# Fitting a nanobody to an SbsA Ig-like domain

A tyrosine, sitting beside a second tyrosine in a surface loop, is the landmark of this site on an SbsA Ig-like domain-containing protein from Spirosoma telluris. Nearby lie a short helix and a strand rich in lysine and arginine. The binder is a nanobody, numbered sequentially rather than by an antibody scheme. All structures and outcomes here are computed, not measured, and real binding may differ.

Target: MIGMAPFENGAQSVSTSTSVVTLRFSQKMDTRYYSFGKGPLGIESMARVKRLLGFSEDAKSFSFELEVKPNQRCQLMIGSSFRNENGDRLKPYLIDFKTID

Starting nanobody: QVQLVESGGGPVEAGGSLRLSCAASGRTRDILTMAWFRQAPGKEREFLSVLLWNGDDTSIADSVKGRFTMSRDPAKITVYLQMNGLKPEDTAVYYCAASDLILLNPGDRPDEYDDWGQGTQVTVSS

Co-folded model of the target and the binder:
């Protein structure tokens, strides 16, 4: 189970001043594994991951910096390398949103 | 398919420096991560450094931290490995690798990389 902040997935008016996104997991994650990929709209719509900030100390969240352009649809695939401490892999999760001026 | 071509290897005296280059061609638009590995005879491939192509992050293995630096040319799909203070134990074949995933995990994940170069030999003499 994944949640995210500071905006909801599917948001249509994300500010370009948004710089840090945090993923929240329902379980403790194995902090050795993560991956990100492009979404179905291809690399041109991929949100630019500027910096990986990493897992929280309790291993229930992961943060990264984005750089996004105004008035664009942005996608980022949260990959299946993410897994809990038992090795159960995360189902791929598509982040999909639009930015505003 | 991405083609990766390493260059800049060769013989060098201990304490010397080399700069390796890796030029990418083909379907380079999808590259998100590029990395350097090396393999000494009889040993497993060893992770050296990784760079997030469209971001600011790099990571480098502790065994070469302070001596090796990874960088890129923003005008071309080319990454570099600057190697200073070379030692005989740095003798290996050096490989460039690329992935269409964002990967900054250190170390022992060569199966996460889909595209590899042929390698360039570095030989450090005492």
């Amino acid at each position: 189970m994944i949640g995210m902040a500071p905006f909801e997935n599917g948001a249509q008016s994300v500010s370009t001043s948004t710089s840090v996104v945090t993923l929240r997991f329902s379980q403790k994650m194995d902090t050795r594994y993560y991956s990100f990929g492009k979404g179905p709209l291809g690399i041109e719509s991929m949100a630019r991951v500027k910096r990986l900030l990493g897992f929280s100390e309790d291993a229930k969240s992961f943060s990264f910096e984005l750089e996004v352009k105004p008035n664009q649809r942005c996608q980022l695939m949260i990959g299946s390398s993410f897994r809990n401490e038992n090795g159960d892999r995360l189902k791929p999760y598509l982040i999909d949103f639009k930015t505003i001026d | 398919q991405v083609q990766l071509v390493e260059s800049g290897g060769g013989p060098v005296e201990a304490g010397g420096s080399l700069r390796l280059s890796c030029a990418a061609s083909g379907r380079t638009r999808d590259i998100l991560t590029m990395a350097w590995f090396r393999q000494a005879p009889g040993k497993e491939r060893e992770f050296l450094s990784v760079l997030l192509w469209n971001g600011d992050d790099t990571s480098i293995a502790d065994s070469v931290k302070g001596r090796f630096t990874m960088s890129r040319d923003p005008a071309k799909i080319t990454v570099y490995l600057q190697m200073n203070g070379l030692k005989p134990e740095d003798t290996a074949v050096y490989y460039c690798a690329a992935s269409d995933l964002i990967l900054l995990n250190p170390g022992d994940r060569p199966d996460e990389y889909d595209d590899w170069g042929q390698g360039t030999q570095v030989t450090v003499s005492s």

Each design changes the nanobody and is compared with the reference, the best design so far.

## The tyrosine loop and the helix

The first design makes Leu104→Gly in CDR3, where the leucine rests against the target's Tyr34 and Leu52. The way I see it, this is a predicted gain for binding, and it becomes the reference. Gly104 forms a backbone-to-backbone hydrogen bond with Tyr34, while nanobody Asn105 lets go of that tyrosine. Shedding the side chain may let CDR3 settle closer.

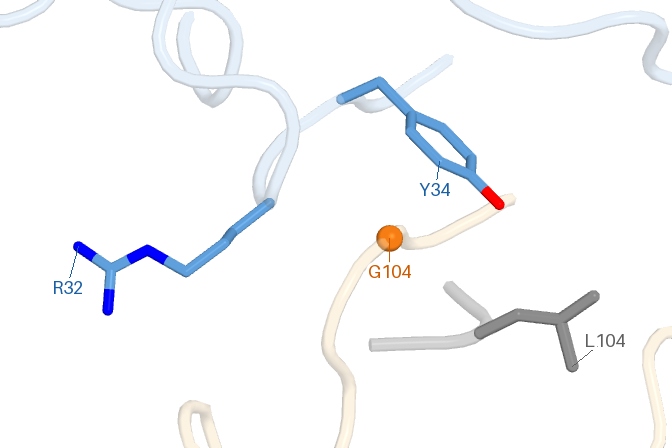
Leu104→Gly near target Arg32 and Tyr34, with the old binder laid onto the new pose, the old side chain gray, the new residue orange and target residues blue. In every panel, a dashed line is a polar contact in that particular model; the discussion ignores those that don't recur across predictions.

Arg29→Phe replaces a CDR1 arginine that forms a salt bridge with Glu44 on the target's helix. With this change, predicted affinity falls sharply. No convincing complex emerges, perhaps because a neutral ring cannot partner the glutamate.

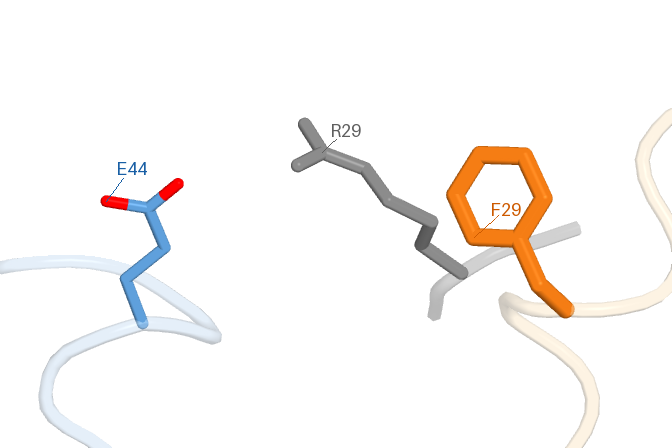
Arg29→Phe beside target Glu44.

Next come Leu101→Ile and Gly104→Ser together. The leucine grazes target Phe36 and Gly37, and the glycine bonds to Tyr34's backbone. When it comes to this pair, predicted binding gets much worse. The nanobody's placement becomes uncertain, and either change could be responsible.

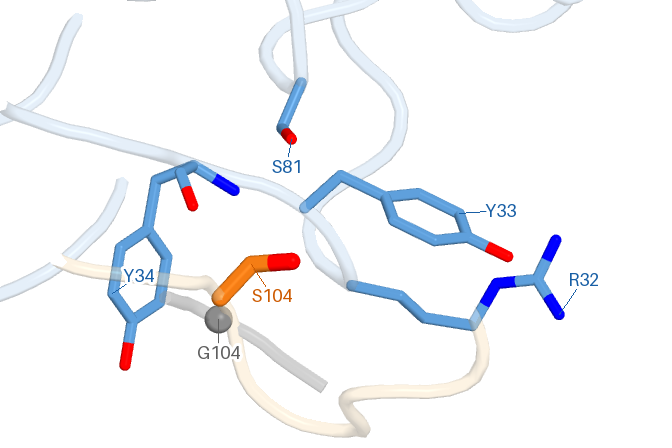
Gly104→Ser with target Arg32, Tyr33, Tyr34 and Ser81.

Ile102→Val shortens a residue that packs against target Phe36 and Val49 and shares a backbone hydrogen bond with Phe36. I read this as a large predicted loss. No reliable pose remains, suggesting that this hydrophobic patch needs isoleucine's full reach.

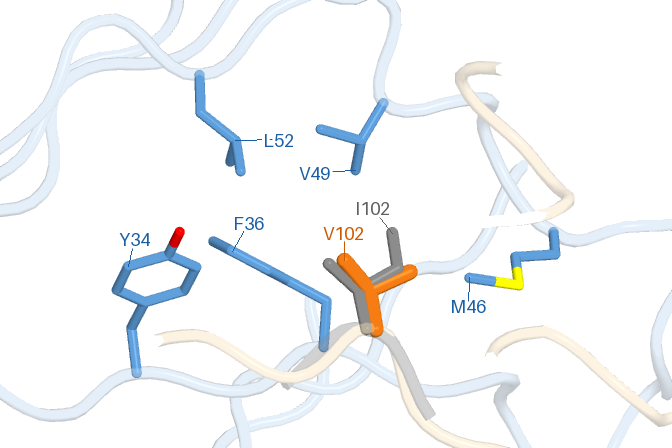
Ile102→Val among target Tyr34, Phe36, Met46, Val49 and Leu52.

Leu103→Ile alters a side chain that only brushes target Tyr34 and Ser35. Modelled affinity falls. The light contacts persist, but nanobody Arg109 loses its hydrogen bond to target Ser81. Branching nearer the backbone may nudge the loop.

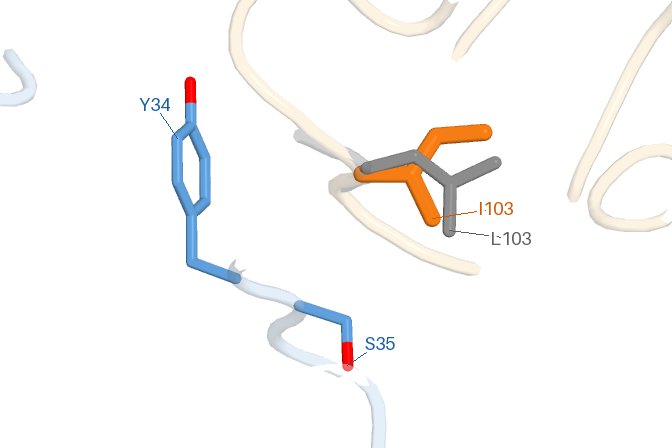
Leu103→Ile next to target Tyr34 and Ser35.

Asp100→Tyr puts a ring where the aspartate skims target Gly37 and Lys38. Here, predicted binding gets far worse, with no dependable docking. A small acid probably suits the neighboring lysine better than a bulky ring does.

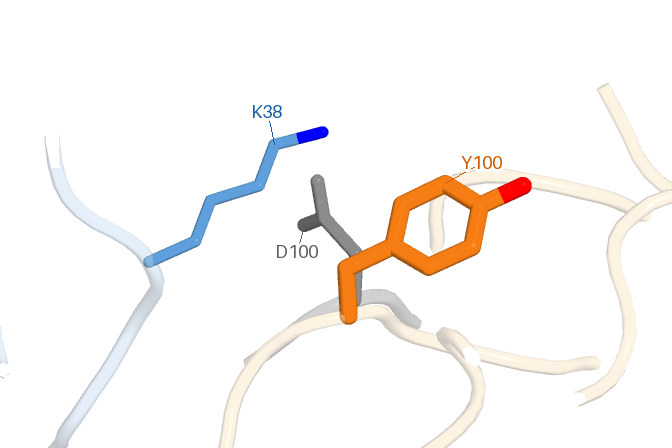
Asp100→Tyr near target Lys38.

## The basic strand and the flanks of CDR3

One design combines Asn54→Arg in CDR2 with Asn105→Ser in CDR3. Asn54 leans on target Arg48, while Asn105 hardly reaches target Arg32. To my eye, the pair is a predicted gain, and both changes enter the reference.

Arg54 packs against target Ile43 and hydrogen-bonds to Arg48 through its backbone. Ser105 makes a backbone hydrogen bond to Tyr34, while the one from Gly104 disappears. Nanobody Asp56 also gains a salt bridge and a backbone bond with target Lys50. A better-seated CDR2 may explain the gain, though neither change can claim it alone.

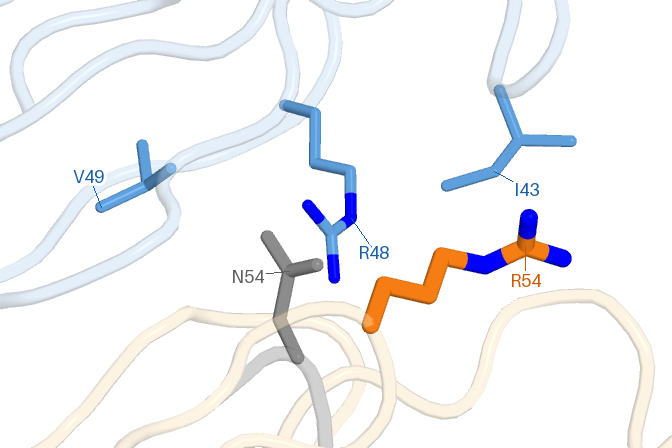
Asn54→Arg with target Ile43, Arg48 and Val49.

Arg54→Asn now undoes one of those changes, alongside Arg109→His. Arg54 touches target Ile43 and Arg48, and Arg109 lies against target Tyr33. Through these changes, expected affinity drops. His109 adds hydrogen bonds to Tyr33 and the target's Arg32 backbone, but position 54 loses Ile43, and Asp56 loses contacts with Arg48 and Lys50. That hints at a looser CDR2, without isolating the cause.

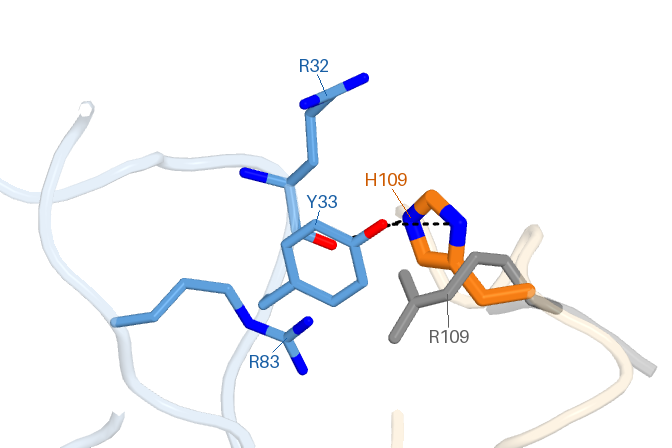
Arg109→His with target Arg32, Tyr33 and Arg83.

Asp100→Thr arrives with Leu103→Trp. In the current reference, the aspartate forms a salt bridge with target Lys38 and the leucine packs against target Ser35. As for predicted binding, it gets much worse, and no trustworthy arrangement is found. Lost charge, added bulk or both could be at fault.

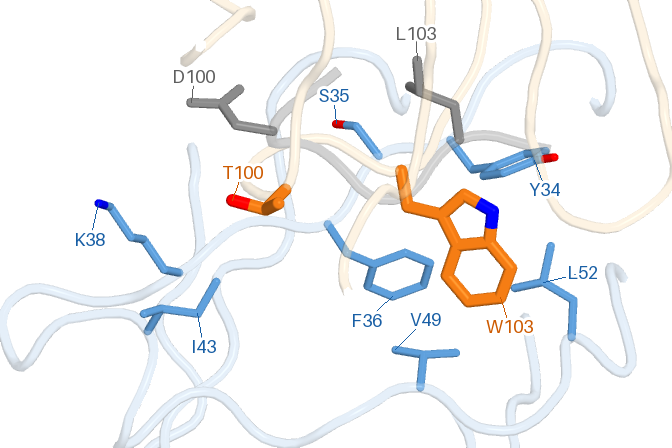
Leu103→Trp and Asp100→Thr with target residues including Tyr34, Ser35 and Lys38.

## CDR1 and the hydrophobic patch

Leu32→Ile reshapes a CDR1 side chain lying against target Ile43 and Met46. The way I see it, this is a predicted loss. Both contacts survive, but the nanobody's Leu52 parts from the target's Leu52, and Asp56 loses its salt bridge to Lys50. The altered shape may shift how CDR2 sits.

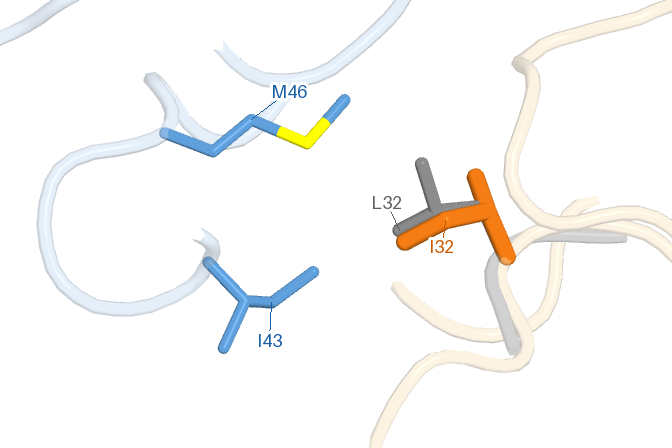
Leu32→Ile against target Ile43 and Met46.

Asp30→Val replaces another salt-bridge partner of target Lys38. With it, computed affinity falls steeply. Valine packs against target Ile43 instead, and Asp56 loses its bridge to Arg48. The new hydrophobic contact seems a poor trade for a charge pair.

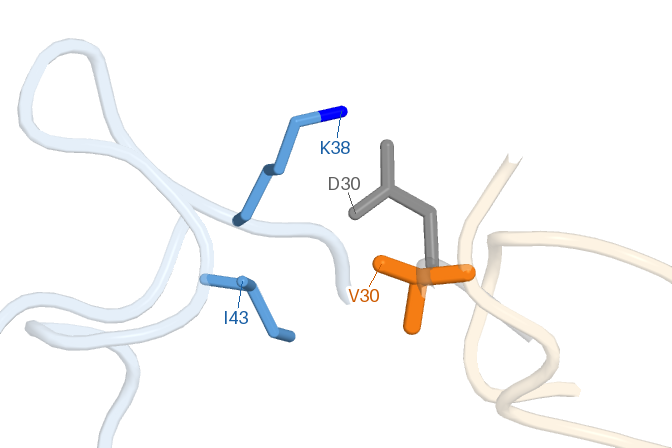
Asp30→Val with target Lys38 and Ile43.

Ile102→Ser changes a residue that now touches target Phe36, Met46, Val49 and Leu52. Predicted binding gets far worse, and the pose is left unresolved. As with valine, a smaller side chain probably leaves the patch underfilled, and serine is polar besides.

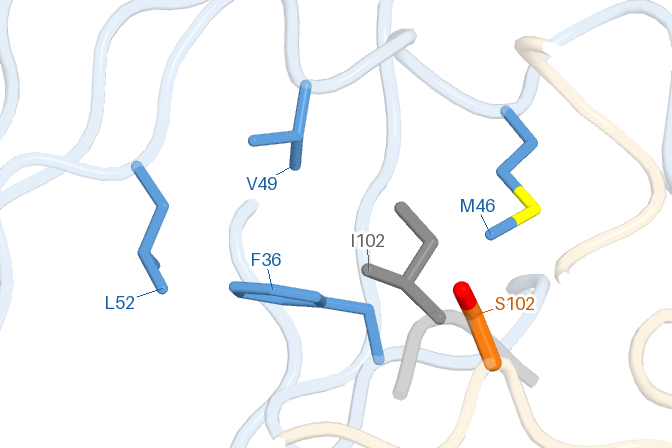
Ile102→Ser among target Phe36, Met46, Val49 and Leu52.

Gly104→Asn is paired with Pro106→Leu. The glycine now only grazes target Tyr34, and the proline skims target Thr31 and Arg32. I count this as a predicted loss. Asn104 packs against Tyr34 and bonds to Arg32's backbone, while Leu106 finds no lasting partner. Replacing either glycine or proline could disturb the turn.

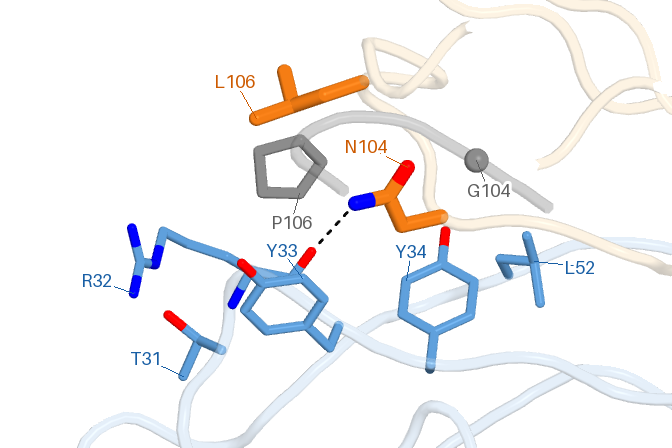
Gly104→Asn and Pro106→Leu with target residues including Arg32 and Tyr34.

Arg29→Leu swaps out the arginine that rests on target Ile43 and pairs with Glu44. Through this change, modelled affinity falls a long way. Leucine keeps only a faint touch on Ile43. Together with the phenylalanine result, this suggests that the positive charge matters.

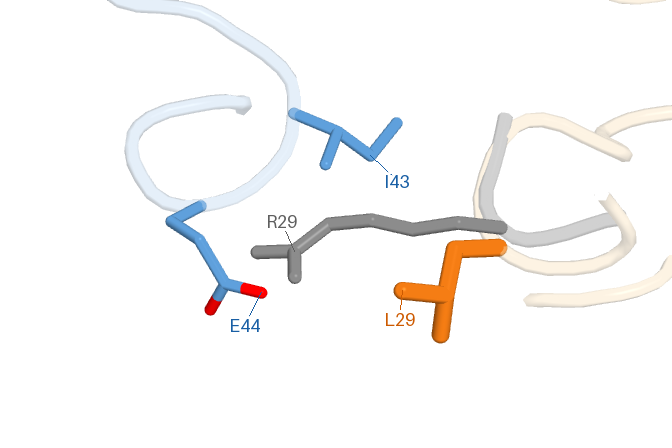
Arg29→Leu beside target Ile43 and Glu44.

## Around Tyr33, Tyr34 and Lys50

Ser105→Arg enlarges the residue whose backbone bonds to target Tyr34. Now, when it comes to predicted binding, it gets worse. That bond goes, as does one from nanobody Glu112 to target Ser81, although Pro106 gains contact with Tyr34. The long side chain may push the turn out of position.

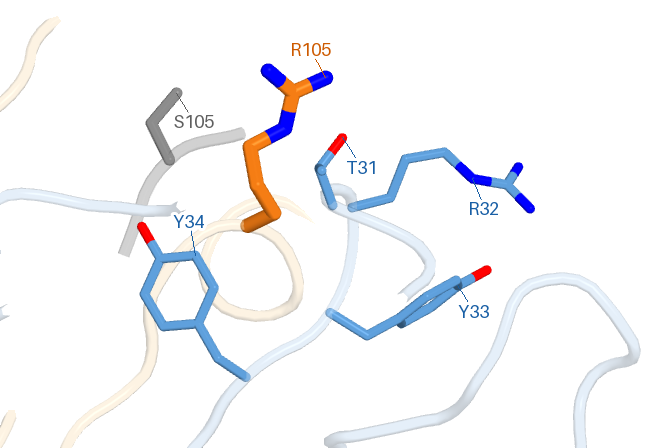
Ser105→Arg with target Thr31, Arg32, Tyr33 and Tyr34.

Gly104→Ala and Arg109→Tyr change the residues that brush target Tyr34 and lie against target Tyr33, respectively. As I see it, the pair is a predicted loss. Ala104 packs against Tyr34, and Tyr109 adds a hydrogen bond to Tyr33, so these local contacts do not explain the decline.

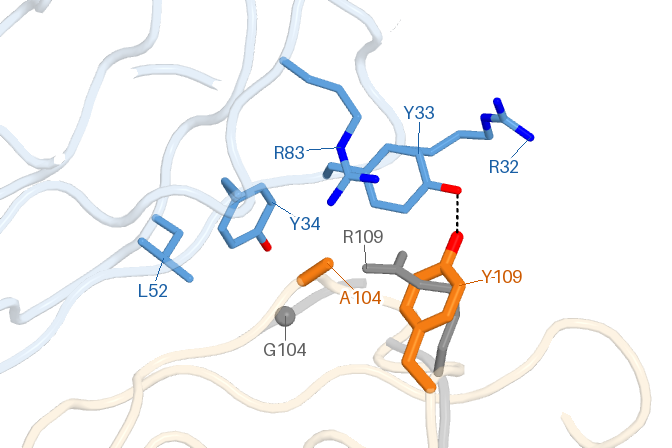
Arg109→Tyr and Gly104→Ala with target residues including Tyr33 and Tyr34.

Asp56→Tyr replaces an acid that bridges target Arg48 and Lys50. With this change, expected affinity falls. Tyrosine keeps the packing and backbone bond with Lys50, but both salt bridges go. Nanobody Arg54 loses its bond to Arg48 and sits near that like charge, which the aspartate probably helped to offset.

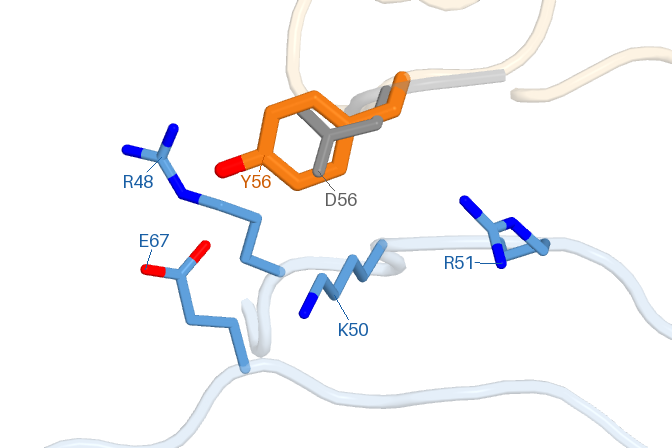
Asp56→Tyr with target Arg48, Lys50, Arg51 and Glu67.

Arg109→Tyr is then made alone, at the contact with target Tyr33. Here, predicted binding stays about where it was, and the reference is kept. The ring rests on Tyr33 much as arginine does, which points to Gly104→Ala as the likely cost in the earlier pair. Leu103 loses contact with target Ser35, as in several weaker designs, so that contact seems dispensable.

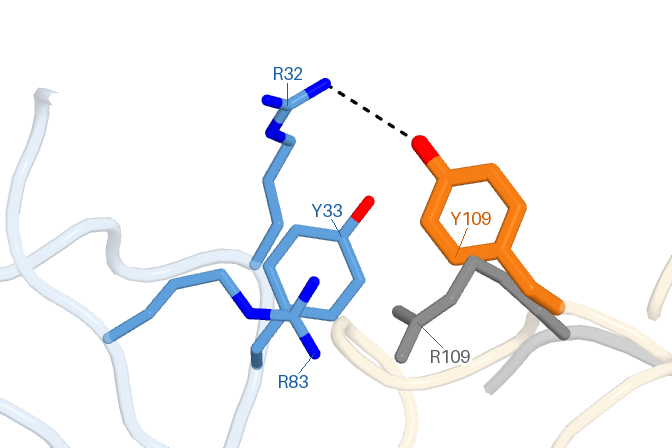
Arg109→Tyr with target Arg32, Tyr33 and Arg83.

Asp108→Ser changes a CDR3 residue with no lasting target contact. The way I see it, this is a predicted gain, and it becomes the reference. Serine has no steady partner either. Over in CDR2, Asp57 gains a backbone bond with target Lys50 while Asp56 stops packing against it. The effect appears indirect, and the contacts do not explain it.

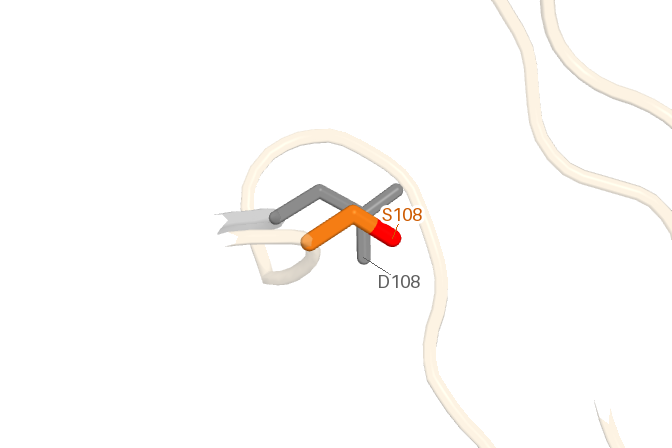
Asp108→Ser, with no target residue close enough to be drawn.

## What this target wants

The best design carries Asn54→Arg, Leu104→Gly, Asn105→Ser and Asp108→Ser. It is predicted to bind far better than the starting nanobody, with moderate confidence in the modelled interface.

Final nanobody: QVQLVESGGGPVEAGGSLRLSCAASGRTRDILTMAWFRQAPGKEREFLSVLLWRGDDTSIADSVKGRFTMSRDPAKITVYLQMNGLKPEDTAVYYCAASDLILGSPGSRPDEYDDWGQGTQVTVSS

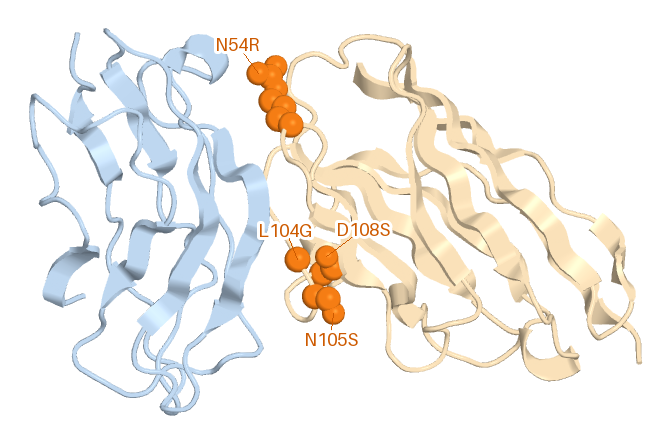
The whole final complex, with the target pale blue, the binder pale orange and the side chains that differ from the start as orange spheres.

The predictions favor a hydrophobic center ringed by charge pairs. Nanobody Ile102 fills the patch formed by target Phe36, Met46, Val49 and Leu52, and nanobody Leu32 covers target Ile43 and Met46. Around them, the binder does best with arginine at 29 for the target's Glu44, aspartates at 30 and 100 near its Lys38, and aspartate at 56 for its Arg48 and Lys50.

Along the target's Tyr34, the predictions favor small residues, with glycine at 104 and serine at 105, the latter supported together with arginine at 54. Position 109 accepts arginine or tyrosine against target Tyr33, and serine is preferred to aspartate at 108. They argue against shrinking Ile102, trading salt bridges for hydrophobic side chains, adding bulk at 104 or 105, and swapping leucine for isoleucine at 32 or 103.